A binder at this site has to grip a surface made mostly of loops, where exposed backbone and charged side chains lie among prolines and leucines. The problem is to cover the nonpolar parts without stranding polar groups that lose their water. The target is a conserved Vibrio protein with a double-stranded beta-helix domain, and the binder is a nanobody. All structures and binding changes described here come from a computational model, and none has been observed experimentally.

Target sequence: MKKMITPCITSLIISSGVYAASSKDLVKSTQSWNGTELPSINLQHPQVTIKEITIAPGERLPVHLHPVINAGILLEGKLRVYSEDRQKVLQLEAGTEHNNLIEMVNQYHYGVNNGSQPAKIVVFYISEKDGTVTKLKH

Starting nanobody: QVQLQESGGGLVQAGGSLRLSCAVSGIILRLFAIYWYRQAPGKQRELVAIIYSNGITSYADSAKGRFTISRDNTKNTVYLQMDNLKPEDTAVYYCNAQFIDLDYWGQGTQVTVSS

Residues are numbered sequentially along each chain, not by an antibody scheme.

The first variant puts asparagine in place of the binder's Leu31, a CDR1 residue resting on target Pro62. The mutation is predicted to improve binding, and this becomes the working design. Asn31 still meets Pro62, while binder Phe32 leaves it. In CDR2, Tyr52 and Asn54 gain contact with target Glu59, and Ile56 with target Ala56. The benefit may come from this resettling of the loops.

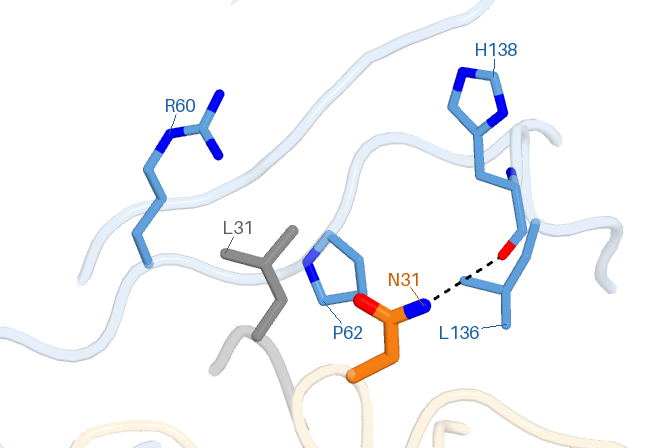
Asparagine (orange, the new side chain) in place of Leu31 (gray, the old), with target Arg60, Pro62, Leu136 and His138 in blue. Here and below, any dashes link polar atoms that lie close in one sampled model; the text follows the consensus of the predictions, so the two can differ.

Two CDR2 mutations come together: leucine in place of Tyr52, which lies against target Ala56 and Glu59, and tyrosine in place of Asn54, which hydrogen-bonds to the backbone of target Pro57 and touches Glu59. The variant ranks far lower. Leu52 keeps both contacts, but Tyr54 bonds to target Arg60 instead of Pro57, and binder Ser53 trades its bonds with Glu59 for one to the Arg60 backbone. The new bonds apparently fail to compensate for the old.

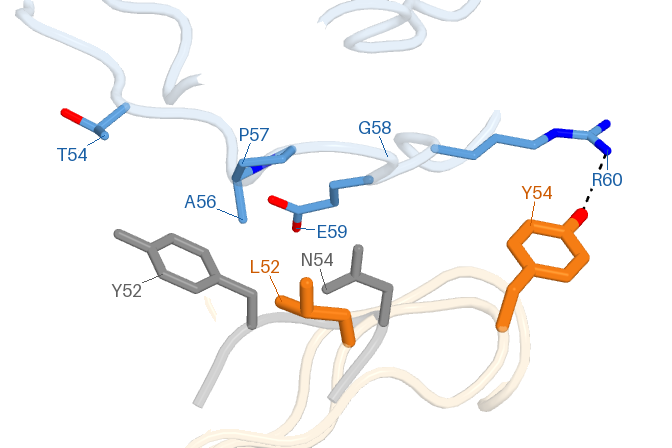
Leucine in place of Tyr52 and tyrosine in place of Asn54, beside target Ala56, Pro57, Glu59 and Arg60.

Isoleucine in place of Phe32 is paired with proline in place of Phe99. The first ring touches target Leu136; the second, in CDR3, spans target Leu61, Pro62, His64, Thr134 and Leu136. The pair is predicted to be severely damaging, and no reliable complex emerges. Removing both rings probably strips this largely nonpolar patch of its cover, and proline may also distort CDR3.

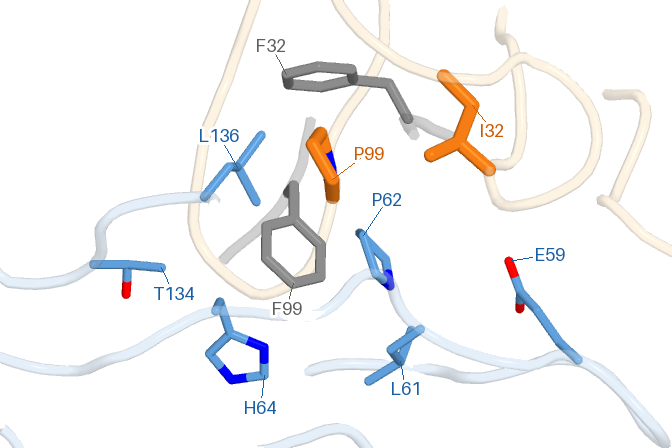
Isoleucine in place of Phe32 and proline in place of Phe99, near target Leu61, Pro62, His64 and Leu136.

Valine in place of Ile56 shortens a CDR2 side chain that touches target Ala56 and Pro57. This ranks higher and is carried forward. Val56 contacts only Ala56. A smaller branched group may fit more easily beside the target loop, although the contacts alone do not explain the gain.

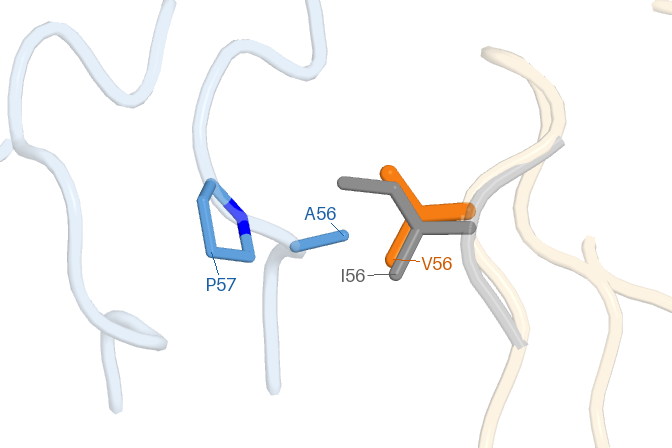
Valine in place of Ile56, with target Ala56 and Pro57.

The next variant has tyrosine in place of Phe32, which sits against target Leu136, and serine in place of Asp103, a CDR3 residue with no persistent target contact. Together they are predicted to be advantageous, and both join Asn31 and Val56 in the working design. Tyr32 stays on Leu136, Ser103 remains clear of the target, and a contact with target Thr134 passes from binder Ile100 to Leu102. Either the added hydroxyl on the ring or the removed charge could be responsible.

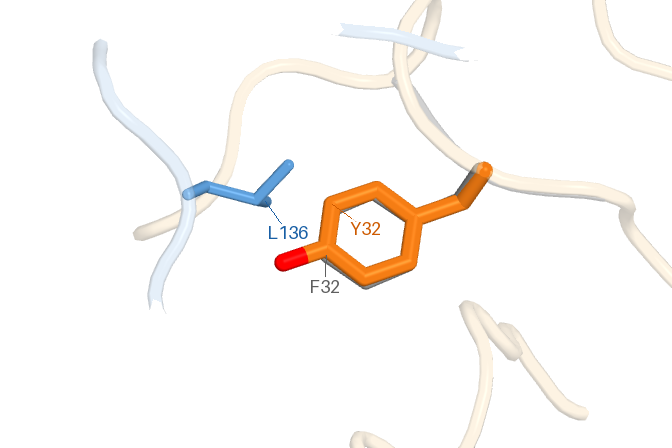
Tyrosine in place of Phe32, with target Leu136.

Methionine in place of Asn54 removes the amide that bonds to the target's Pro57 backbone and touches Glu59. It is predicted to impair binding greatly. Met54 lies along target Glu59 and Arg60, and binder Tyr52 loses touch with target Thr54. A thioether cannot donate a hydrogen bond, so the likely cost is a backbone carbonyl left without its partner.

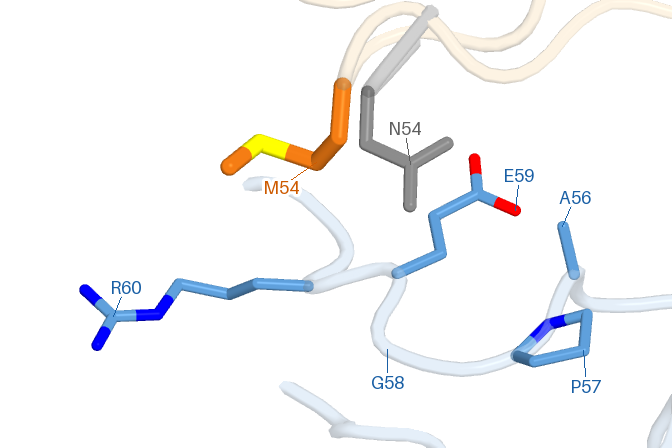
Methionine in place of Asn54, along target Pro57, Glu59 and Arg60.

Phenylalanine in place of Asn31, on target Pro62, is combined with valine in place of Tyr52, whose ring now reaches target Thr54, Ala56 and Glu59. This variant ranks far below the working design and cannot be placed on the target with confidence. Valine may be too short, or phenylalanine too bulky, but their effects cannot be separated.

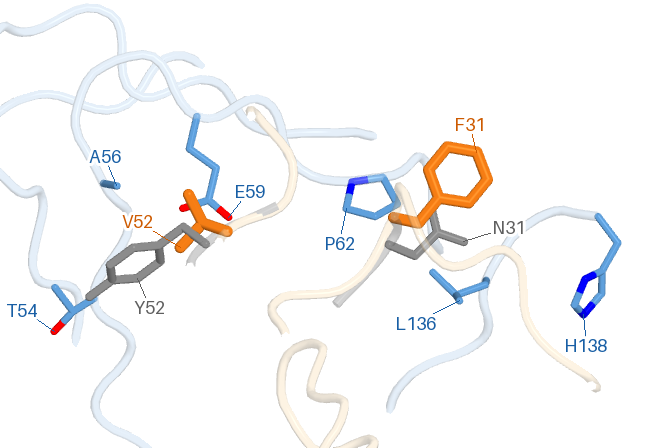
Phenylalanine in place of Asn31 and valine in place of Tyr52, near target Thr54, Ala56, Glu59 and Pro62.

Serine in place of Tyr32 keeps a hydroxyl but removes the ring that contacts target Leu136. The mutation is predicted to be highly damaging, and the binding geometry becomes uncertain. This suggests that the position needs the ring's bulk, which a hydroxyl alone cannot replace.

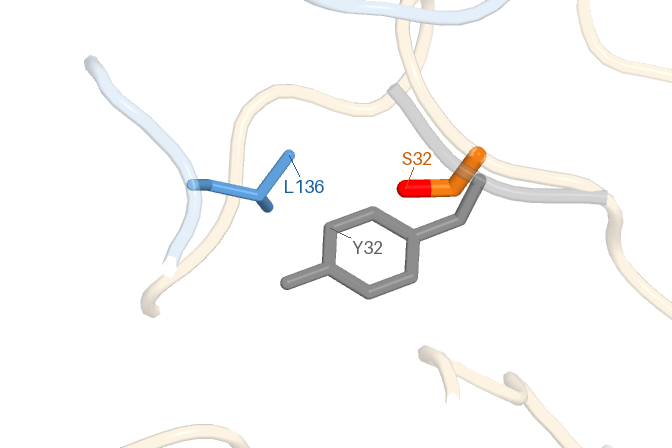
Serine in place of Tyr32, overlaid on the earlier design's pose, with target Leu136.

Tryptophan in place of Asn54 again changes the residue that bonds to the target's Pro57 backbone. The variant ranks much lower, with no dependable model of the complex. Indole can donate a hydrogen bond, but probably not from where the small amide does. Tyrosine, methionine and tryptophan are all larger than asparagine, so size may matter alongside bonding.

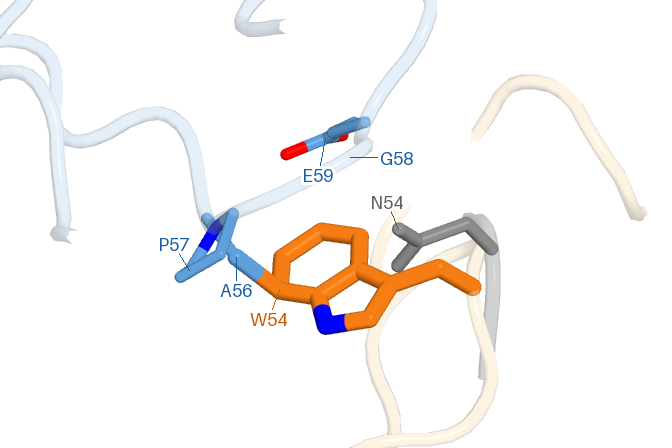
Tryptophan in place of Asn54, with target Ala56, Pro57, Gly58 and Glu59.

Arginine in place of Tyr32, the ring on target Leu136, comes with isoleucine in place of Ser53, which hydrogen-bonds to target Glu59 through both backbone and side chain. The combination is predicted to impair binding severely and gives no trustworthy placement. Arginine brings charge to a nonpolar contact and isoleucine lacks serine's hydroxyl; either could account for the loss.

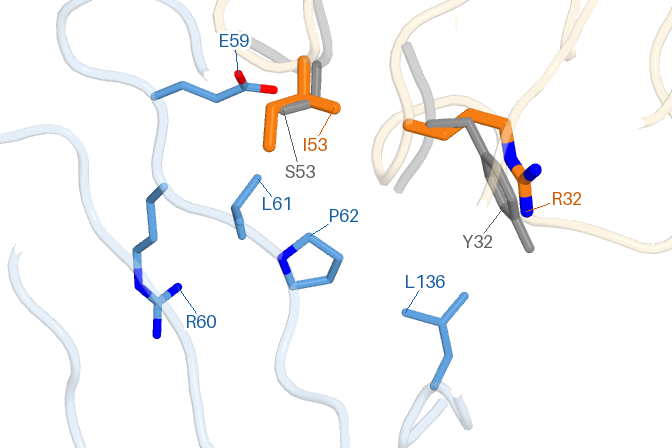
Arginine in place of Tyr32 and isoleucine in place of Ser53, overlaid on the earlier design's pose, near target Glu59 and Leu136.

Tryptophan in place of Asn54, the partner of target Pro57, is now joined by tryptophan in place of Ile100, a CDR3 residue touching target Ile53 and His64. The variant ranks far lower, and its position on the target is unresolved. Since Trp54 does this on its own, little can be inferred about Trp100.

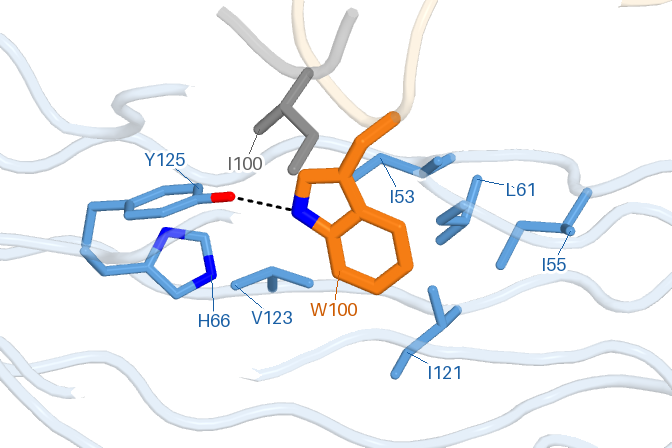
Tryptophan in place of Ile100, among target Ile53, Leu61, His66 and Tyr125.

Phenylalanine in place of Asp101 changes a CDR3 residue that touches target Val133 and hydrogen-bonds to the backbones of Val133 and Thr134 and to the Thr134 side chain. The mutation is predicted to be very damaging, and no convincing complex is obtained. A carboxylate is well suited to accepting bonds from backbone NH groups and a hydroxyl, and a phenyl ring would presumably leave them unsatisfied.

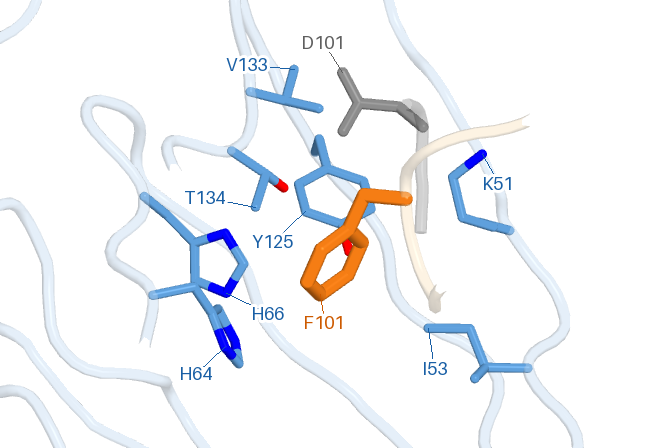
Phenylalanine in place of Asp101, near target Lys51, Tyr125, Val133 and Thr134.

Threonine in place of Tyr52 alters the side chain lying across target Thr54, Ala56 and Glu59. This ranks much lower. Thr52 reaches only Glu59, and although binder Asn31 gains target Leu136, the rest of CDR2 loosens. Ser53 loses its backbone bond to Glu59, Asn54 its bond to Pro57, and Val56 its contact with Ala56. The ring therefore seems to brace its neighbours, which also fits the leucine and valine variants.

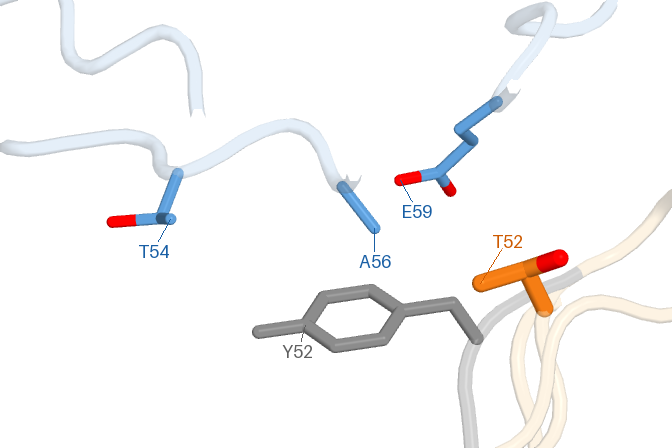
Threonine in place of Tyr52, with target Thr54, Ala56 and Glu59.

Glutamine in place of Ile28 changes a CDR1 residue that only grazes target His138. It is predicted to be tolerated, ranking about level with the working design, and is not carried forward. Gln28 makes no lasting contact, so this edge position probably contributes little.

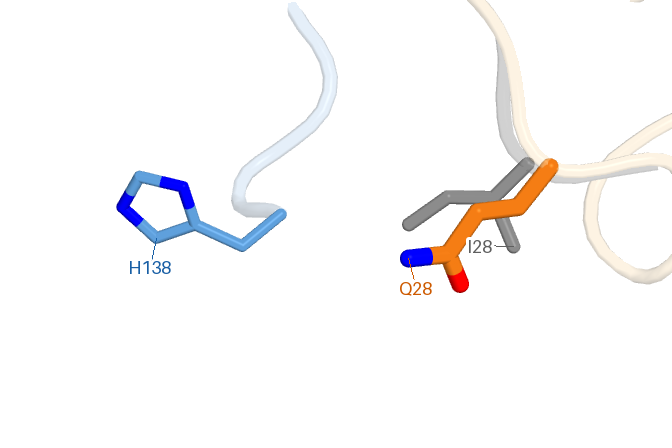
Glutamine in place of Ile28, with target His138.

Methionine in place of Phe99, the ring spanning target Leu61, Pro62, His64, Thr134 and Leu136, accompanies isoleucine in place of Leu102, which rests on Thr134 and Leu136. The pair is predicted to impair binding greatly. Met99 retains only Pro62 and Leu136, and Ile102 just brushes Thr134. Binder Tyr32 leaves Leu136, and Ile100 exchanges target Ile53 for Thr134. Asp101 gains target Lys51 and Tyr125 but loses its bond to Val133. Both replacements are nonpolar, so shape is the likely problem.

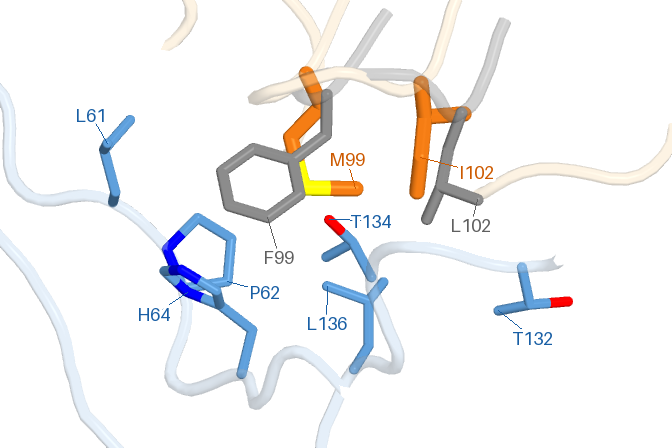
Methionine in place of Phe99 and isoleucine in place of Leu102, against target Leu61, Pro62, His64, Thr134 and Leu136.

The best design overall carries Asn31, Tyr32, Val56 and Ser103. It ranks far higher than the starting nanobody, and its interface is predicted with confidence.

Final nanobody: QVQLQESGGGLVQAGGSLRLSCAVSGIILRNYAIYWYRQAPGKQRELVAIIYSNGVTSYADSAKGRFTISRDNTKNTVYLQMDNLKPEDTAVYYCNAQFIDLSYWGQGTQVTVSS

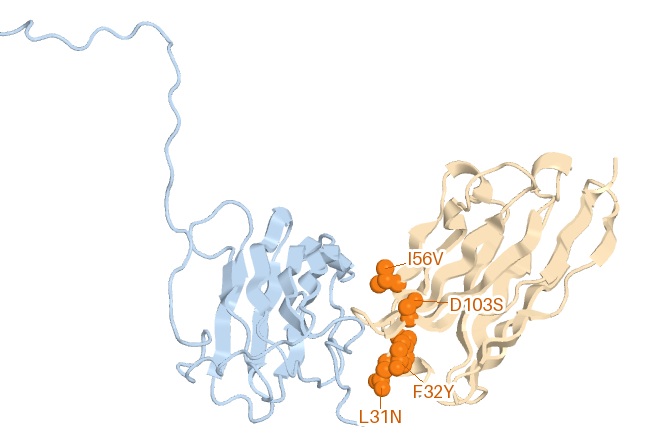
The final complex, with the target pale blue, the binder pale orange and the side chains that differ from the start as orange spheres.

The predictions favor a binder that covers the target's nonpolar patch while pairing with the backbone on either side. The patch around target Leu61, Pro62 and Leu136 suits aromatic rings at binder positions 32 and 99, flanked by Ile100 and Leu102, though the evidence for those three CDR3 residues comes only from paired mutations. On one side, the binder's Asp101 bonds to target Val133 and Thr134. On the other, its small polar Ser53 and Asn54 bond to target Glu59 and Pro57, supported by the Tyr52 ring. Asparagine is preferred to leucine at binder position 31 and valine to isoleucine at 56, while 28 accepts a polar residue. The changes to avoid are shrinking the rings at 32 or 52, enlarging Asn54, and exchanging the hydrogen-bonding groups at 54 or 101 for hydrophobic bulk.